# Tuning a nanobody against a Pseudomonadaceae antitoxin protein

The target is an antitoxin Xre/MbcA/ParS-like toxin-binding domain-containing protein from Pseudomonadaceae, possibly a single domain of it. The binder is a 123-residue nanobody.

Target sequence: MVRSASEIELIKAATDLFVGDEQRTAEWLNMPAKALNGRRPINMTNSDAELRLALDLIGRLQHGIFT

Starting nanobody: EVQLVESGGGLVQAGGSLRLSCAASGFTFSISVMGWYRQAPGKQRVVVASILNPRLIHYSNSVKGRFTISRDNAKNTVYLQMNSLKPEDTAVYYCAKIDDGGDISLTSGVDYWGQGTQVTVSS

Computed backbone of the complex, before any changes:
Amino acid sequence: MVRSASEIELIKAATDLFVGDEQRTAEWLNMPAKALNGRRPINMTNSDAELRLALDLIGRLQHGIFT
Amino acid sequence: EVQLVESGGGLVQAGGSLRLSCAASGFTFSISVMGWYRQAPGKQRVVVASILNPRLIHYSNSVKGRFTISRDNAKNTVYLQMNSLKPEDTAVYYCAKIDDGGDISLTSGVDYWGQGTQVTVSS
């Protein structure tokens, strides 16, 4: 399966969030998130706007700023 | 059913130590942001520490260097080691599961609270 550039970017960012823990990264990517209106992060790659929302969530988690 | 159950609170002399534990169930613990908050009498409930993983830990300025948050994902438990305790640390301490999109500095960013455990530091 060929991953899009957006999917690759998202997976890389989530992997960094969990410090290379592939199991937790996969669990997080597939868990519906309230911050994403119940969408799974891995499904947030259909537009630049969706990708930005998922990447922004990751950034907030990494920096401890959740607003 | 989400449950957060704190233990380890009590009375301790200034300069002493306590270790709080919070047993969690009913959600995917290993990918959740967990935190400790405290509420002193007549004050707002405020963040003490939060953790997603060992590289993503936050402490309030008032506890840095004295408190250590940790987690054991195999036991679904988050801990707060409190050293060099001061009378100003006297409060009810609450375990919290924090929403991924929530602001840890605001109580509105918390999905679920524990019942709280009293910590009293005597001078």

The site on the target includes a mostly helical patch around F18 and W28, a loop running from M31 to A35, and a helix around L61 that leads into the tail at I65 and F66. Numbering is sequential along each chain, with no antibody scheme, and all mutations are in the binder. Every structure and binding outcome here is computed rather than measured.

## 1. I31R/G101S

In this model, I31R/G101S appears to leave the binder far worse at binding than the starting design. Binder I31, in CDR1, originally nestles among target F18, R24, E27, W28 and M31, while G101 in CDR3 only grazes the surface. The candidate cannot be placed reliably. Arginine may suit that partly aromatic pocket poorly, but serine could also restrict CDR3.

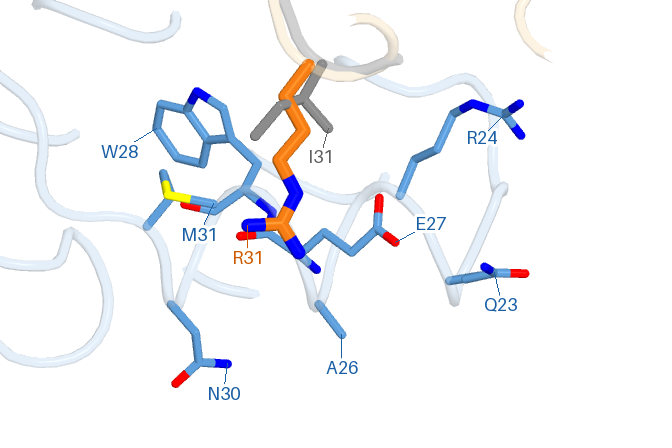
I31R overlaid on the earlier pose, with the old side chain gray, the new one orange, and target residues including R24, E27 and W28 blue. Dashes in these pictures mark polar contacts in a single prediction; only those that persist from model to model count as bonds in the text.

## 2. D99N/D100I/G101S

Following D99N/D100I/G101S, the complex is predicted to be less stable. In the starting CDR3, D99 rests against target K34, and D100 hydrogen-bonds to target W28 and touches L61. No dependable pose emerges, but isoleucine cannot make that side-chain bond, and removing two negative charges near a lysine may also hurt.

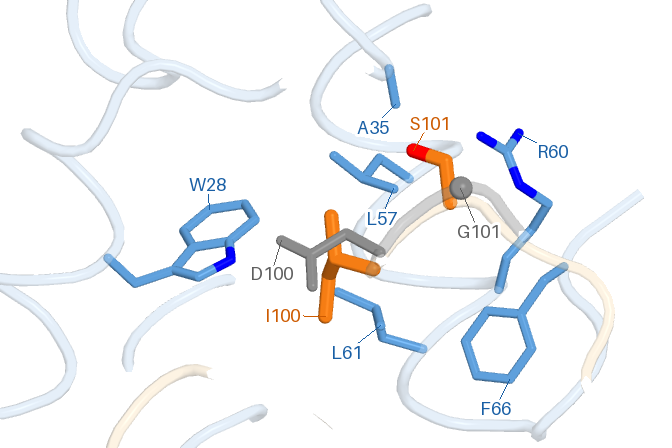
D100I and G101S overlaid on the earlier pose near target W28, A35 and L61.

## 3. D99W/D100F/G101S

The predicted effect of D99W/D100F/G101S on binding is strongly unfavorable. The same aspartates become bulky aromatics, which plausibly crowd the area around target K34 and W28 while giving up polar interactions. The new contacts are too uncertain to confirm this.

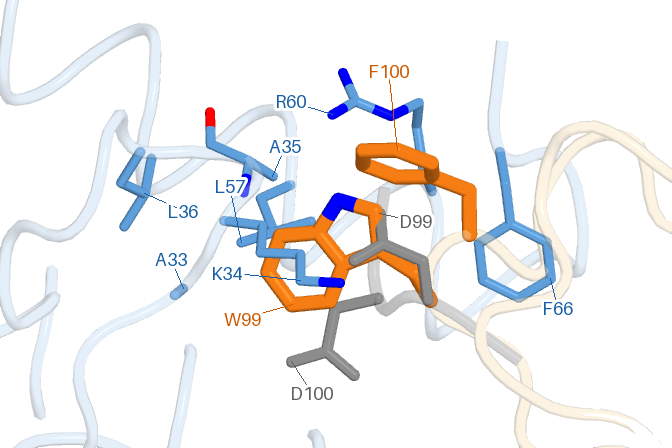
D99W and D100F overlaid on the earlier pose near target K34, A35 and R60.

## 4. I31Q/N53I/R55I

The model says I31Q/N53I/R55I weakens the interface. Binder I31 turns polar, and CDR2 loses both N53, which hydrogen-bonds to the target's L17 backbone, and R55, which lies against target V19. With three mutations and no trustworthy pose, the blame cannot be divided.

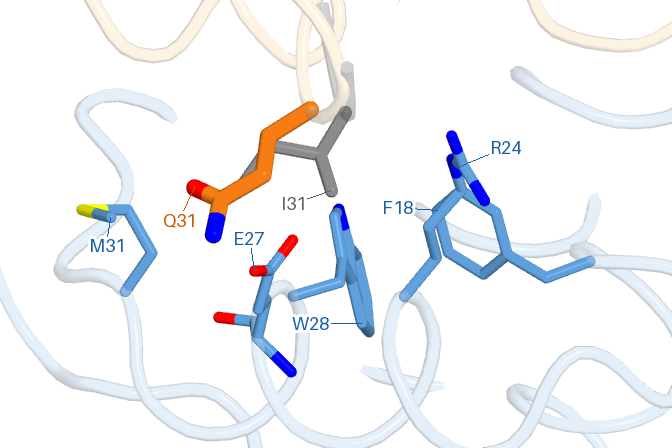
I31Q overlaid on the earlier pose among target F18, R24 and W28.

## 5. T28N

Introduced into this binder, T28N is roughly neutral for predicted binding. The CDR1 threonine only brushes target M31, whereas asparagine hydrogen-bonds to target E27. That bond may do little more than replace bonds to water. The starting design remains the best so far.

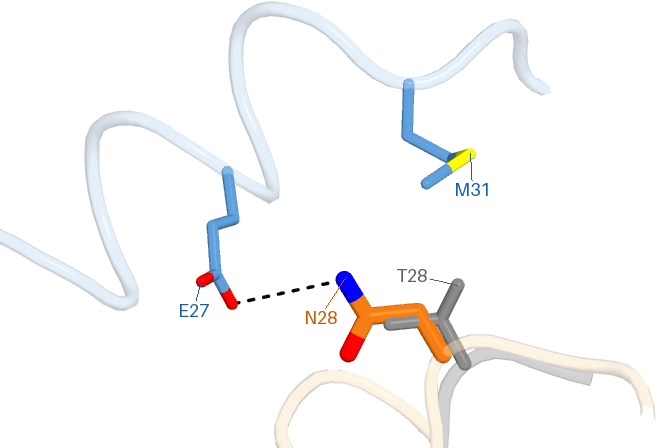
T28N beside target E27 and M31.

## 6. I31A/R55T

In this model, I31A/R55T appears to make the nanobody a poorer binder. Both side chains shrink, so alanine probably underfills the target's F18/W28 pocket and threonine may fall short of target V19. The pose is too uncertain to check either idea.

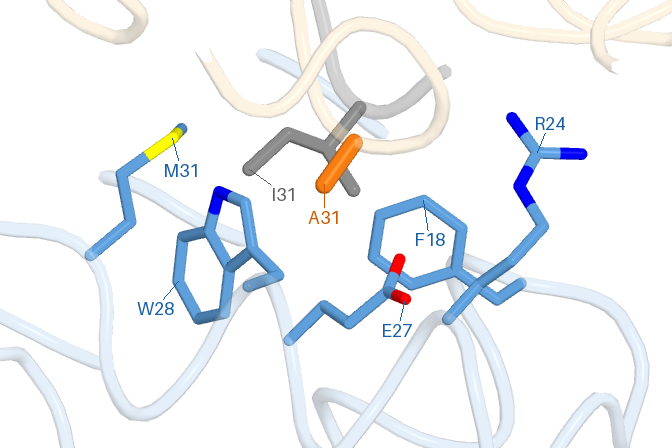
I31A with target F18, W28 and M31.

## 7. I31M/V33I/G102N

With I31M/V33I/G102N, the modelled complex is less stable and has no well-defined pose. Beforehand, V33 in CDR1 skims target L61, and G102 in CDR3 has no persistent contact. Methionine keeps binder position 31 hydrophobic, so shape may matter there too, though either companion mutation could be responsible.

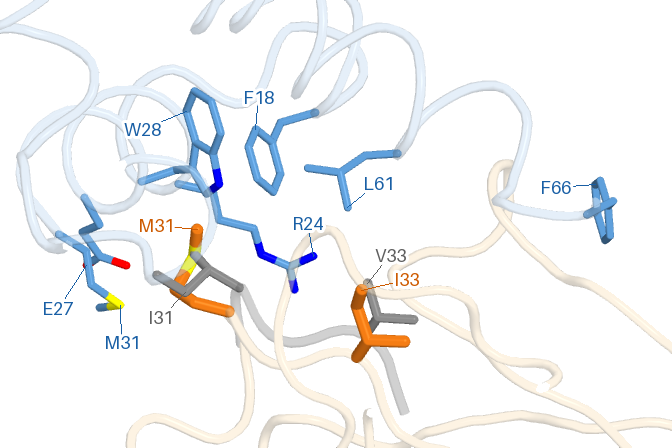
I31M and V33I with target F18, W28 and L61.

## 8. I31T

The computed effect of I31T on binding is unfavorable, and this time the position is isolated. Threonine keeps isoleucine's branching but is smaller and carries a hydroxyl. The binder no longer docks convincingly, suggesting that target F18, W28 and M31 need a substantial nonpolar partner.

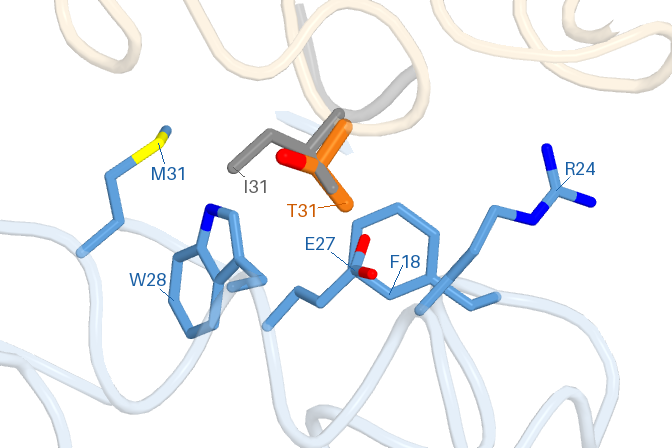
I31T among target F18, R24, E27, W28 and M31.

## 9. I31T/L56N/D103N

According to the model, I31T/L56N/D103N weakens the interface. In the starting design, L56 in CDR2 leans on target Q62, and D103 in CDR3 has no lasting contact. The new pose is unresolved, and I31T alone could account for the loss.

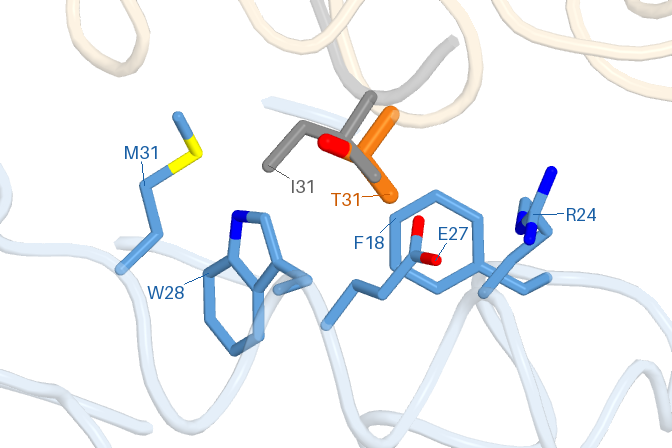
I31T shown with target F18, E27 and W28.

## 10. N53T/D103N

Introduced into the starting binder, N53T/D103N is a predicted improvement. Binder position 53 trades its hydrogen bond to the L17 backbone for light contact with target L17, F18, V19 and R24. Position 103 still has no steady partner, so the contacts do not really explain the gain. Both mutations carry forward in the best design so far.

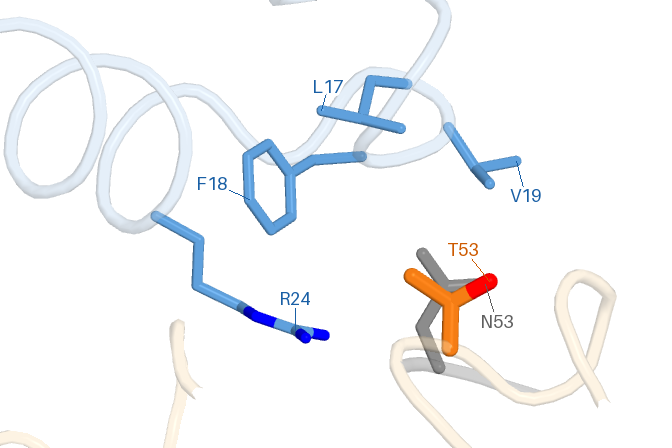
N53T beside target L17, F18, V19 and R24.

## 11. I104S

In this model, I104S appears to leave the binder better at binding. This CDR3 position stays against target F66 and gains a backbone-to-backbone hydrogen bond with target I65. Meanwhile, binder D100 leaves target L61 for A33 and K34, bonding to the K34 backbone, and binder D99 loses its contact with that lysine. The smaller side chain may let CDR3 settle into a better fit. I104S is kept.

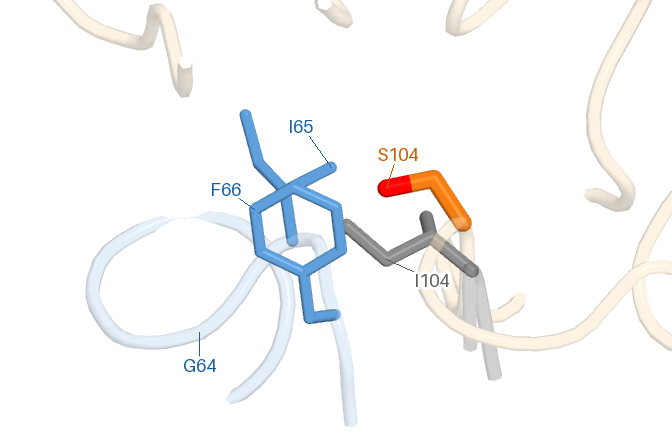
I104S alongside target G64, I65 and F66.

## 12. V33W/S105G

Following V33W/S105G, the predicted complex is far less stable than with the best design so far. Binder V33 only skims target L61 and I65, while tryptophan presses against L61 and hydrogen-bonds to its backbone. In CDR3, glycine loosens the contact S105 made with target F66. The large ring may carry a steric cost despite its new contacts, but it is not tested alone.

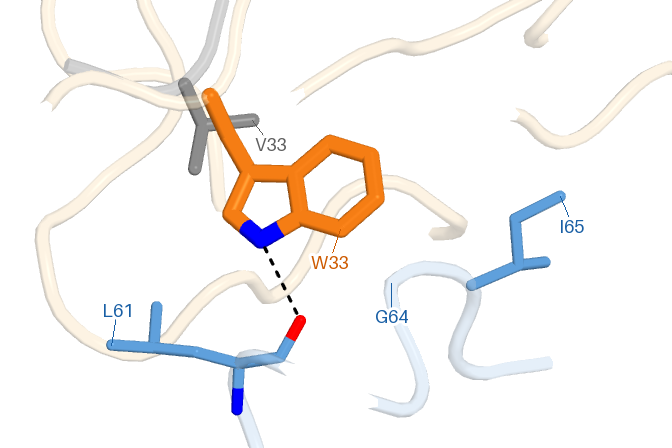
V33W near target L61, G64 and I65.

## 13. V33I

The predicted effect of V33I on binding is essentially nil. Like valine, isoleucine makes only glancing contact with target L61, so the extra carbon seems to add little useful packing. Valine stays.

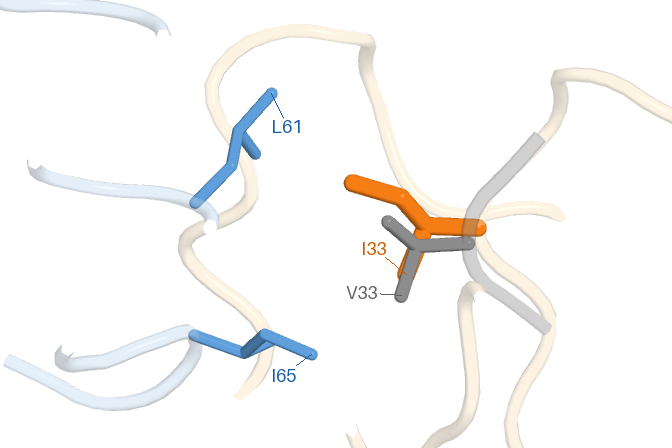
V33I near target L61 and I65.

## 14. S30G/S105G/L106R

The model says S30G/S105G/L106R strengthens the interface. In CDR1, glycine gives up S30's hydrogen bonds to target R24 and E27. In CDR3, position 105 swaps packing against target F66 for a faint touch on T67, and position 106 has no consistent contact before or after. These contacts do not explain the gain, though backbone freedom or altered charge might. All three mutations carry forward.

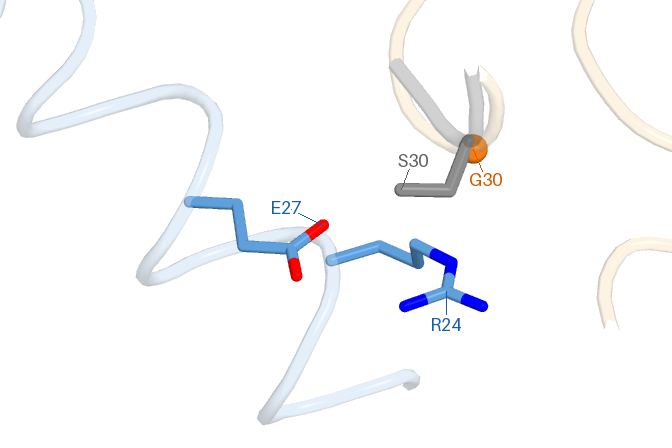
S30G beside target R24 and E27.

## 15. I57P/H58Y/D100L

Added to the best design so far, I57P/H58Y/D100L is a large setback for predicted binding. Binder D100 had been hydrogen-bonding to the backbone of target K34 and A35. Leucine cannot do that and merely grazes target L57 and L61 in a shifted pose. In CDR2, Y58 keeps histidine's contact with target F66, while P57 loses a marginal one. The missing aspartate is a likely cause, although proline may also distort the backbone.

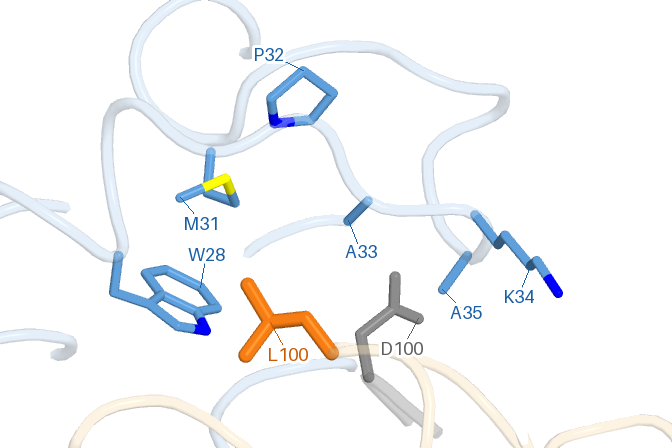
D100L with target W28 and the M31 to A35 loop.

## 16. D100Y

In this model, D100Y alone appears to leave the binder far worse at binding. Tyrosine lies against target W28 and M31, abandoning the backbone bonds to K34 and A35. Binder D99 regains target K34, but binder T28 and T53 lose their packing against target M31 and F18, respectively. Aromatic contact seems a poor substitute for a small carboxylate suited to backbone NH groups.

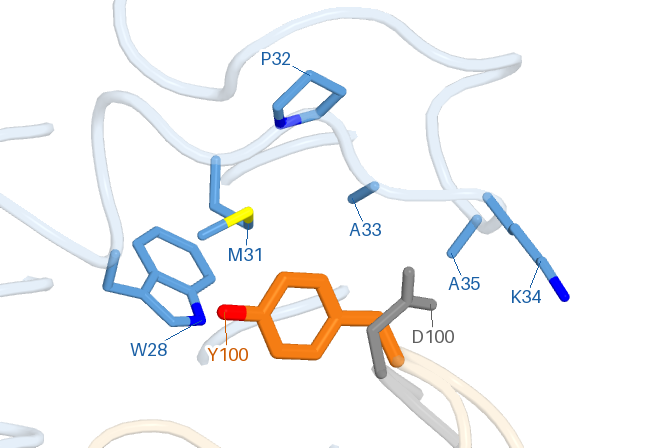
D100Y with target W28, M31, K34 and A35.

## 17. I31Q

Following I31Q, the computed complex is far less stable. The binder adopts a different pose, in which position 31 has left the target's F18/W28 pocket and uses its backbone to hydrogen-bond to target R39. As with threonine, the likely problem is a polar group at a spot that favors hydrocarbon.

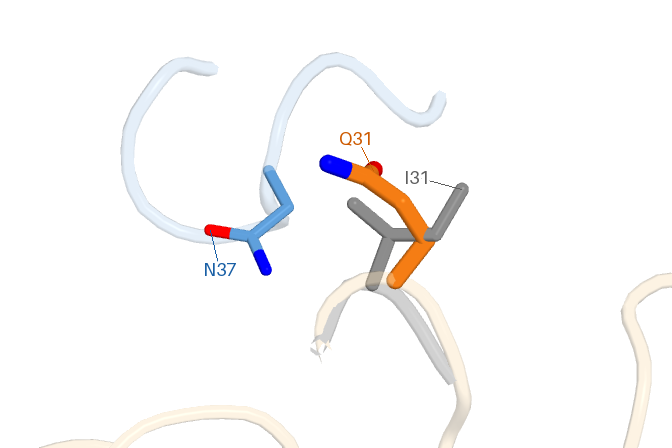
I31Q near target N37, with the old binder superimposed on the new pose.

## What this target wants from a binder

The overall best is candidate 14, which carries S30G/N53T/D103N/I104S/S105G/L106R. It is predicted to bind far better than the starting design, with a confidently modelled interface.

Final sequence: EVQLVESGGGLVQAGGSLRLSCAASGFTFGISVMGWYRQAPGKQRVVVASILTPRLIHYSNSVKGRFTISRDNAKNTVYLQMNSLKPEDTAVYYCAKIDDGGNSGRTSGVDYWGQGTQVTVSS

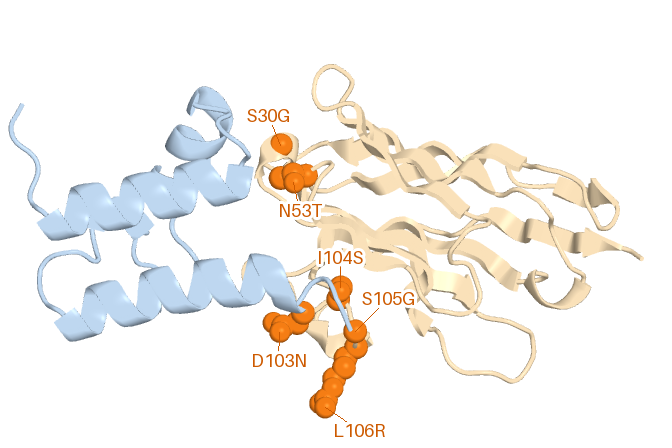
The whole final complex, with the target pale blue, the binder pale orange and side chains that differ from the start as orange spheres.

The predictions favor two anchors on the binder. One is a branched hydrophobic side chain, isoleucine, at position 31, seated among target F18, R24, E27, W28 and M31. The other is a small hydrogen-bond acceptor, aspartate, at position 100, facing the backbone of target K34 and A35. Every candidate that replaces either one fares worse.

Around them, binder L52 and T53 cover target F18, R55 meets target V19, L56 meets target Q62, H58 rests on target F66, and D111 forms a salt bridge with target K34. None of these positions is tested alone, so their preferences are less certain. The predictions also favor serine over isoleucine at binder position 104, beside the target's tail, and accept valine or isoleucine at position 33.

The model argues against polar replacements at binder position 31, bulky or hydrophobic ones at 100, and probably tryptophan at 33. An extra hydrogen bond does not by itself ensure better predicted binding here, so keep both anchors seated and adjust the loops around them.